Designing a minibinder for a CheX-like domain

How can a small protein grip a surface that combines exposed strand backbone with oily side chains? The backbone needs hydrogen-bond partners in the proper geometry, while the side chains need a complementary shape to shield them from water. This is the problem posed by our target, a chemotaxis phosphatase CheX-like domain-containing protein from Thermotogota.

The target sequence, possibly a single domain of that protein, is: MDKSIEKLVLESFIKSMCSVYKNLTNKELIIKGVEKMMSPAFKYSGAVTIVGFSGMISGRMIVAMPKELSAIVYEALGGEQPSDDDLLLAVGEFGNMVAGNAITRINNHLKDANVRLSPPSSFLGKDLTFFNFKMNAHNILFESEGLVSRLNIALKEV

The starting binder, 63 residues long, is: EVRYRSNGIPVTSDPDRAIELLEREEGIFVVAIGRDEAARARLRELAEDKDPRVRRYAEEVLR

Predicted complex (target, then binder):
């Protein structure tokens, strides 16, 4: 994959993550680090959502956050006293907004990219392992309210 | 306990099924073993398998 396109994609998702979170919660996400994944394995305990994208650029977005942060997101969406099912839906909605915003950013920069999203797959639990093979993946760490969340962007290798 | 709504992404809590998927080294899937002690015991057995790939994959899930 062209490195300039890879950079555009990563930046679009990072900016989207920060922008959607700020617009929704009126709070800041602080970028804590970026790392290239050396393993196909992504381990997490909390609320996780996966959104696939395909077109000129194909891959997967994973957003992962502690259960407590997903409650902040749920409350920002107008809810109160969330059940676990509410939190599962909230992380999925957040993922849709992040992916949608990021794809809009990408499509604005690349003519005829025609990048499209899949419905989210969402998970809530402890000791989950997500395996994602044959992908060029990066893990971005964020912090808000003393809570750490992750954005994992995996781009399909061709 | 794991709650989920999956749209086409395989999910398994069975260690032997997880190894089958891992051996293909393709796609995306989720292994949800958690604190299931029987499943973890099976993974510890697989971590001693003759095949070094099976050992590595079992260790990744156990980690």

Every structure here is predicted, and every verdict on binding is computed from those structures rather than measured.

The binder's first strand pairs with the target backbone at S122 and L124, and its second strand pairs at T129 and F131. Loops and helices add contacts around them. Each variant makes one swap in the template, meaning the best design so far, and is compared with it.

1. What happens when F29W enlarges an aromatic ring on the binder's second strand? Computed binding goes down. F29 lies against target F131 and F133 and makes a backbone hydrogen bond with F131, whereas W29 keeps only the packing against F131. Binder E25 and G27 also lose hold of target F133, and new contacts from the third helix do not compensate. The larger ring probably disturbs the strand pairing, and the template keeps F29.

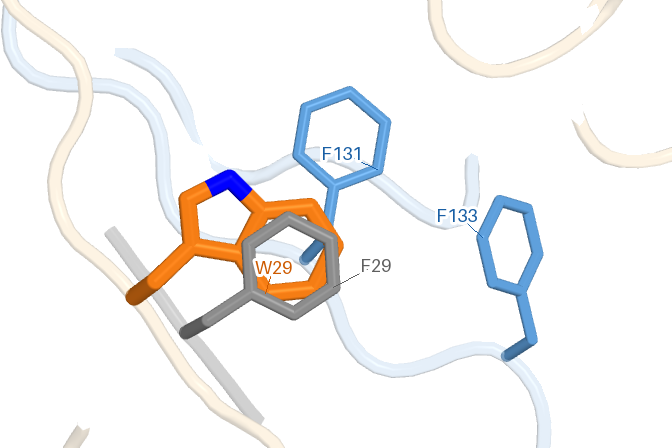
F29W beside target F131 and F133, with the old side chain gray, the new one orange and target residues blue, as in all the close-ups. Throughout, dashed lines are the polar contacts of just the one model drawn; the discussion ignores those that don't recur across predictions.

2. How does L22R, which puts a charge on the first helix, fare? Predicted binding is sharply reduced. L22 rests against target F131 and F133, but the arginine variant cannot be placed on the target with confidence, so its contacts are unknown. A plausible inference is that this oily patch accommodates a charged group poorly. The swap is dropped.

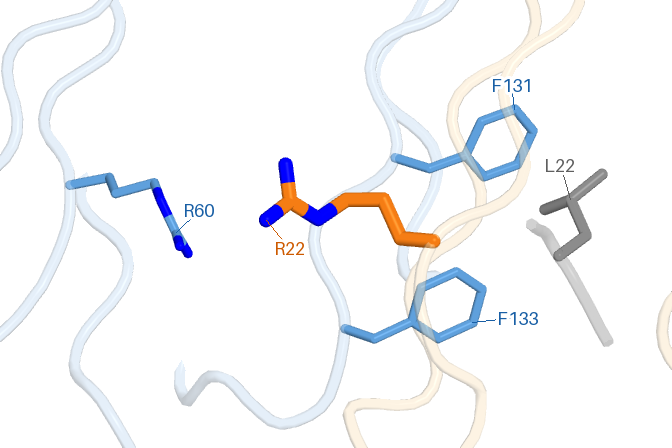
L22R, with the variant overlaid on the template's pose, near target R60, F131 and F133.

3. Does removing a loop charge with D51S matter? Predicted binding is essentially unchanged. Neither aspartate nor serine makes lasting contact with the target, which probably explains the indifference. A tie does not replace the template, so D51 stays.

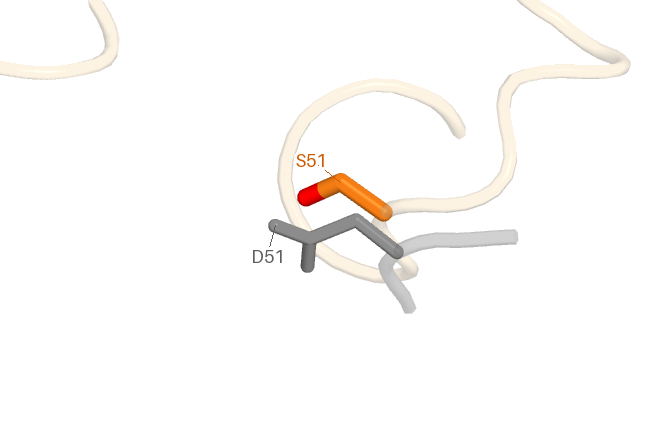
D51S, with no target residue near enough to be drawn.

4. And if S6R puts a long, positive side chain just after the first strand? This variant is less likely to bind, by the model, and is set aside. S6 only grazes target S121 and F123, and R6 grazes S121 alone. Such faint contacts do not explain the decline.

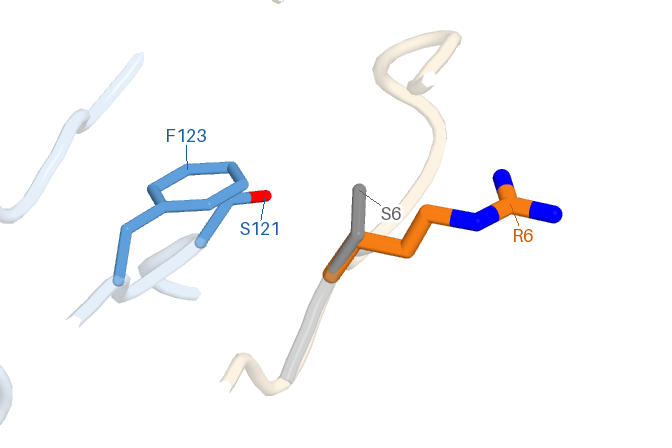
S6R near target S121 and F123.

5. What comes of trading charge for a branched hydrocarbon with R3I, on the first strand? Computed binding holds about level. R3 forms salt bridges with target D84 and D85. Isoleucine gives these up, still touches D84, adds packing against target L88 and L124, and keeps the backbone hydrogen bond to L124. Either the new packing offsets the loss or the salt bridges contribute little. R3 remains.

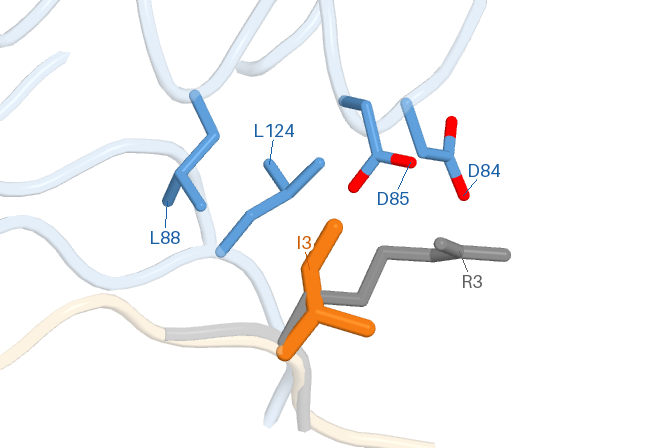
R3I among target D84, D85, L88 and L124.

6. How does the third helix take an acid, with V61E? Predicted binding is reduced. V61 touches target F131, and its backbone hydrogen-bonds to target K43. Glutamate instead packs against and hydrogen-bonds to target T129, while binder L22 and E60 also lose contact with F131. Although binder Y57 now reaches that ring, the exchange seems a poor substitute for the original nonpolar cover. The template retains valine.

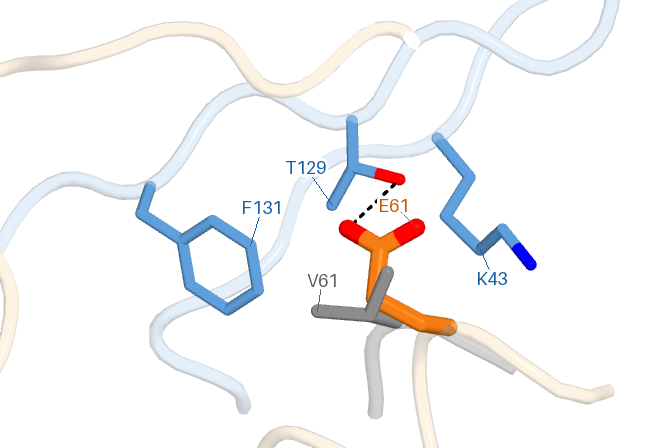
V61E with target K43, T129 and F131.

7. Would a large aromatic at the binder's N-terminus, E1W, make a difference? By the model, binding is about as likely as before. E1 brushes target L124 and G125, and tryptophan settles more fully against both. Meanwhile binder R35 comes near target K126, another positive charge. The effects may cancel, or packing at a chain end may be worth little. The swap is not kept.

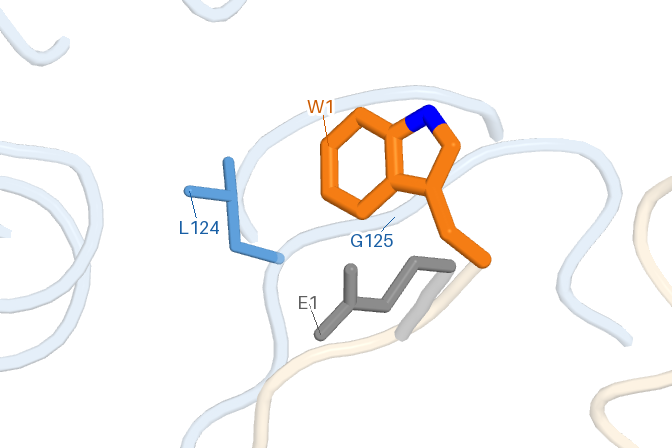
E1W beside target L124 and G125.

8. What if R5Q makes a first-strand side chain shorter and neutral? Computed binding hardly moves, so R5 stays. Glutamine loses arginine's contact with target L88 but preserves the backbone hydrogen bond to target S122. This suggests that the side-chain contact is dispensable while the strands remain paired.

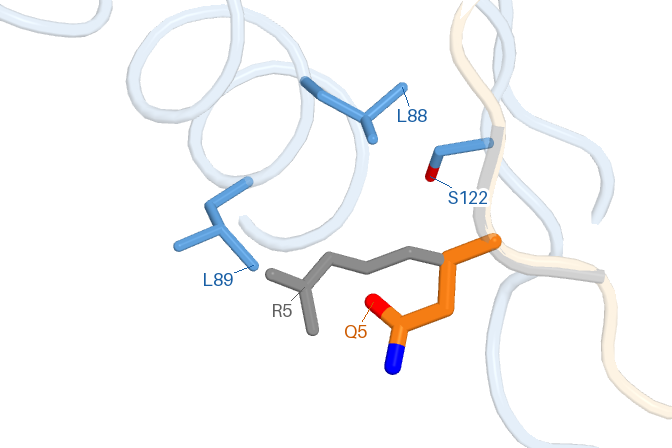
R5Q with target L88, L89 and S122.

9. Where does trimming the third helix's valine, V61A, lead? Computed binding goes down. Alanine makes no consistent contact with the target, losing both the packing against F131 and the backbone hydrogen bond to K43. Taken with V61E, this suggests that the position needs enough nonpolar bulk to reach the ring. V61 stays in the template.

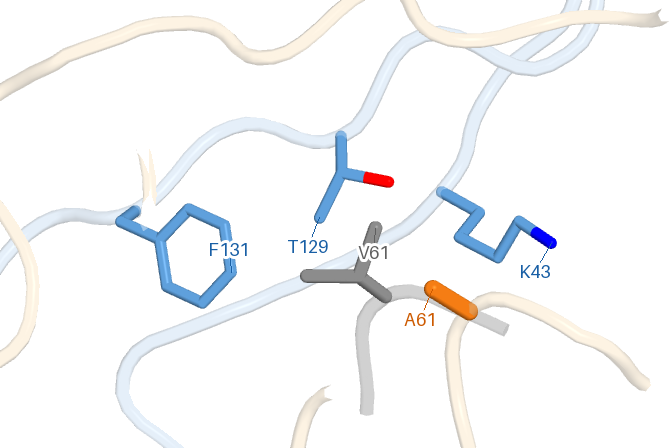
V61A near target K43, T129 and F131.

10. What does V31T do, keeping a similar shape on the second strand while adding polarity? It leaves the design less likely to bind, by the model, and is discarded. Both residues make the backbone hydrogen bond to target T129 and lie against target F131, so the contacts alone give no explanation. Threonine replaces a methyl group with a hydroxyl, which may be costly to withdraw from water beside an aromatic ring.

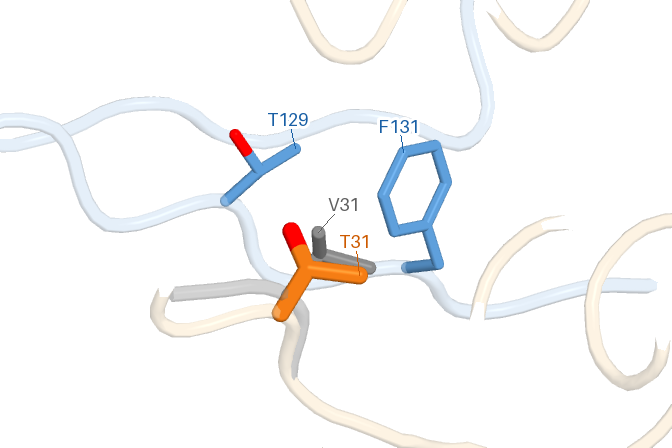
V31T beside target T129 and F131.

11. Does reversing the C-terminal residue's charge with R63D register? Predicted binding stays about the same. An acid might be expected to attract target K43, but aspartate, like arginine, only skims that lysine and forms no salt bridge. R63 is retained.

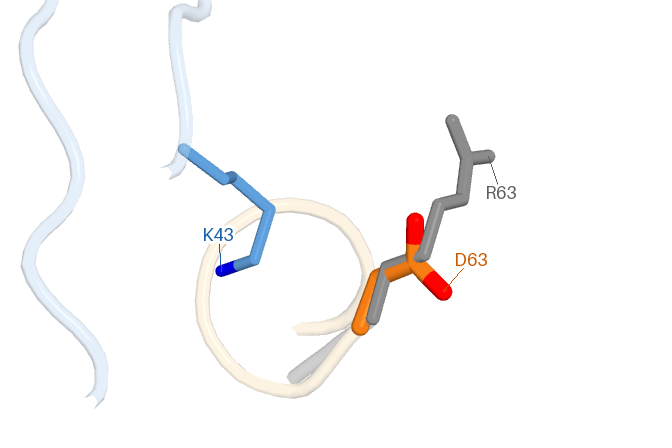
R63D near target K43.

12. How about a compact polar ring on the first strand, R3H? Computed binding shows no real change, and the template stands. Histidine keeps the packing against target D84 and the backbone hydrogen bond to target L124, but loses the salt bridges to D84 and D85. Since it ties without isoleucine's extra packing, those bridges probably add little, as is common for charge pairs exposed to water.

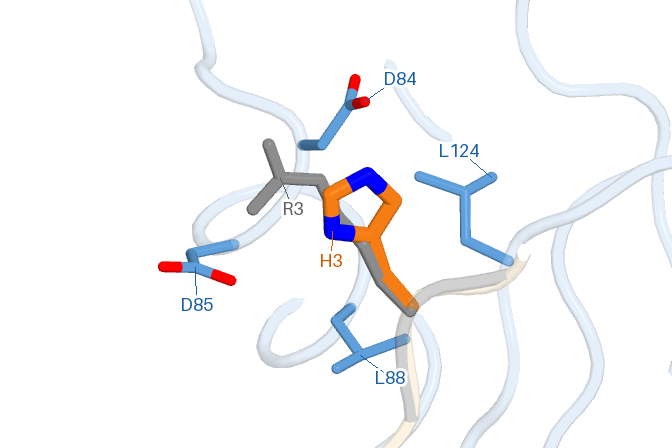
R3H among target D84, D85, L88 and L124.

13. What follows when Y4F removes a hydroxyl from the first strand? Predicted binding is effectively unchanged. Either ring lies against target F123, so the hydroxyl appears unnecessary. Binder R35 again approaches the like charge of target K126, with no evident net cost. The swap is not carried forward.

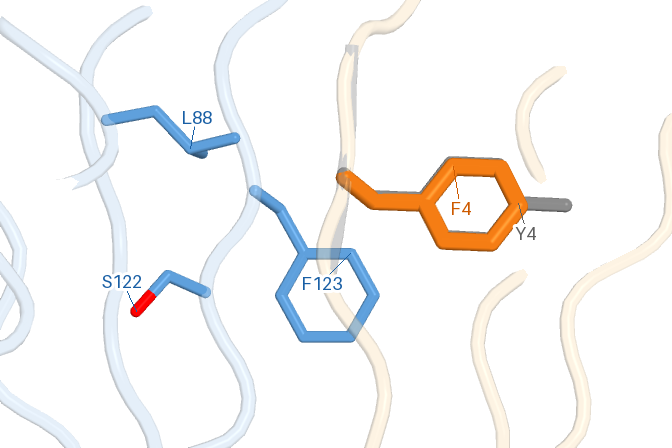
Y4F with target L88, S122 and F123.

14. What is the effect of N7E, an acid in the loop after the first strand? The model finds this variant about as likely to bind as the template, which keeps N7. Glutamate loses asparagine's hydrogen bond to the backbone of target P120, but still touches target P119 and bonds through its own backbone to target S121. The side-chain bond seems expendable.

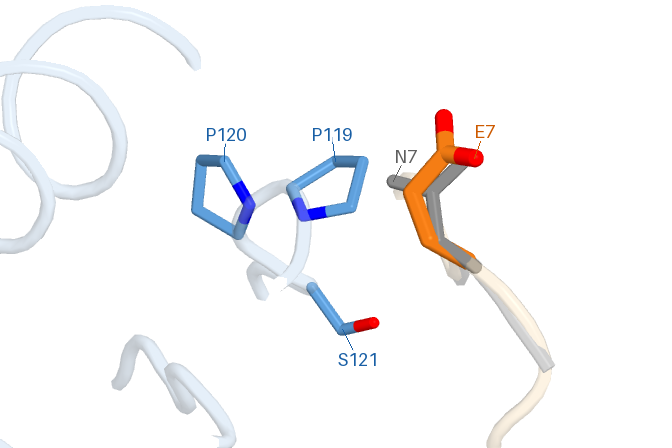
N7E beside target P119, P120 and S121.

15. How does L22F, which puts an aromatic ring on the first helix, fare? Computed binding goes up, and this variant becomes the template. Phenylalanine meets target F131 and F133, as leucine does, and binder Y57 now reaches F131 too. A broader nonpolar face probably suits these rings better, consistent with arginine's poor showing here. The Y57 contact is no guarantee in itself, since it also appears with F29W and V61E.

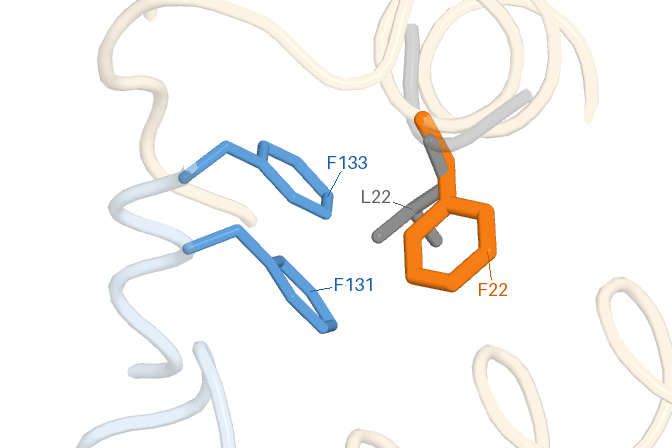
L22F with target F131 and F133.

16. What happens when Y4V replaces the first strand's ring with a small branched side chain? Predicted binding is improved, so V4 joins F22 in the template. Valine keeps tyrosine's contact with target F123, and binder I9 now reaches that ring as well. Valine favors strand geometry and may also leave room for I9. Either reading fits the tie with Y4F, which retains the bulky ring.

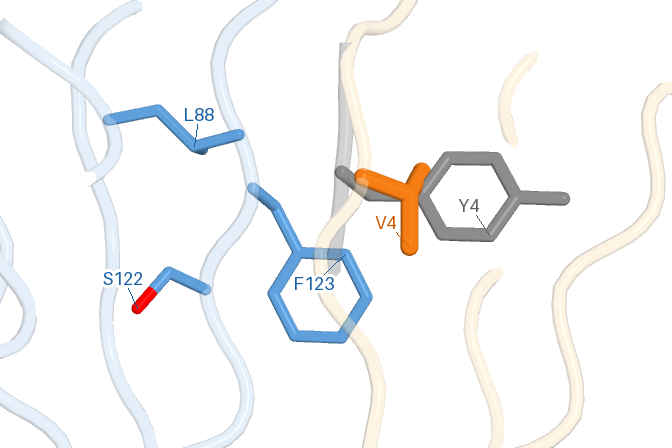
Y4V with target L88, S122 and F123.

17. Does a longer, more flexible side chain on the second strand, I28M, shift anything? Computed binding is about level, so I28 stays. Methionine keeps isoleucine's contacts with target I50, R60 and N132 and extends to target I62 and F130, while binder I9 loses touch with target F123. That loss, or the cost of ordering a flexible chain, may offset the added reach.

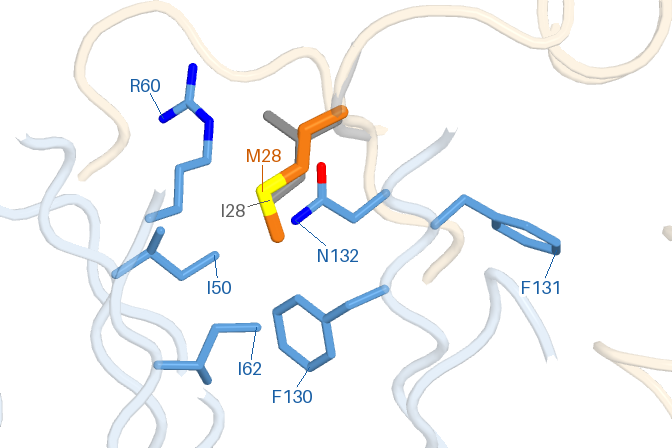
I28M among target I50, R60, I62, F130, F131 and N132.

18. And a nonpolar ring on the first strand, R3F? Predicted binding is much the same, and the swap is not adopted. Like arginine in this template, phenylalanine touches target D84 and L124 and pairs with the L124 backbone. The salt bridges to target D84 and D85 vanish, as does the contact of binder I9 with target F123, while binder E26 gains a salt bridge to target K134. Backbone pairing survives every swap tried here, which may explain the position's tolerance.

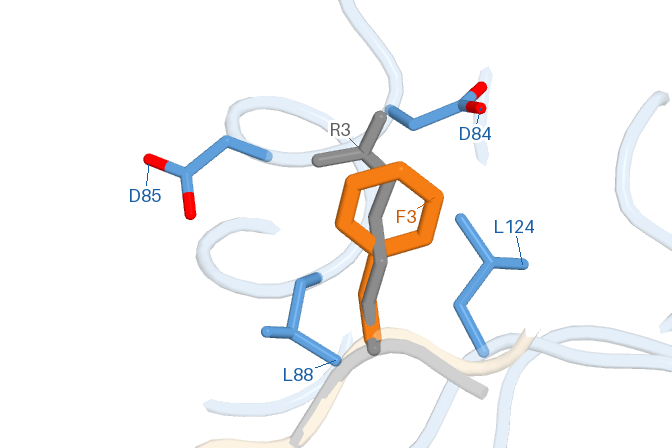
R3F among target D84, D85, L88 and L124.

The best design overall carries L22F and Y4V. Its predicted binding is greatly improved over the start, and its interface is modelled with confidence.

Its sequence is: EVRVRSNGIPVTSDPDRAIELFEREEGIFVVAIGRDEAARARLRELAEDKDPRVRRYAEEVLR

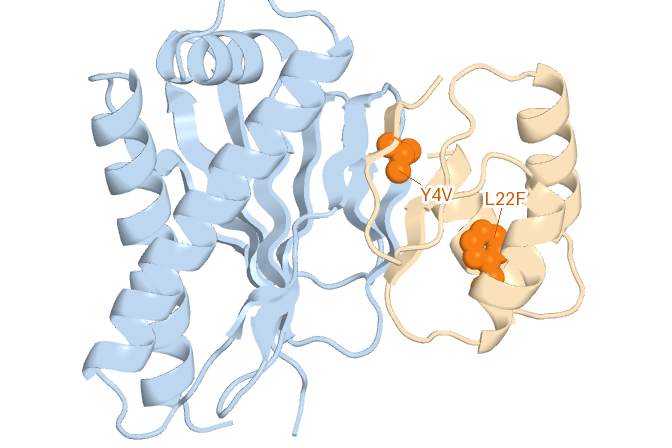
The whole final complex, with the target pale blue, the binder pale orange and the side chains from L22F and Y4V as orange spheres.

What, then, does this target want from a binder? The predictions favor strand pairing surrounded by well-fitted nonpolar side chains. Binder R3 and R5 pair with the backbone of target L124 and S122, while binder G27, F29 and V31 pair with target F133, F131 and T129.

The most sensitive region surrounds target F131 and F133. Among the residues tried there, the predictions favor phenylalanine at binder positions 22 and 29 and valine at 31 and 61. All of these touch target F131 in the final model, as do binder Y57 and E60, while binder E25, F29 and Y57 cover target F133. Around target F123, the preference is for a small branched residue at binder position 4, alongside I9 and V11. Binder position 28 accepts isoleucine or methionine, and positions 1, 3, 5, 7, 51 and 63 tolerate the swaps tried, even where salt bridges or side-chain hydrogen bonds are lost.

The predictions argue against charge or polarity at binder positions 22, 31 and 61, too little bulk at 61, and a ring at 29 large enough to upset the pairing. They also disfavor arginine at binder position 6, for reasons the contacts leave unclear.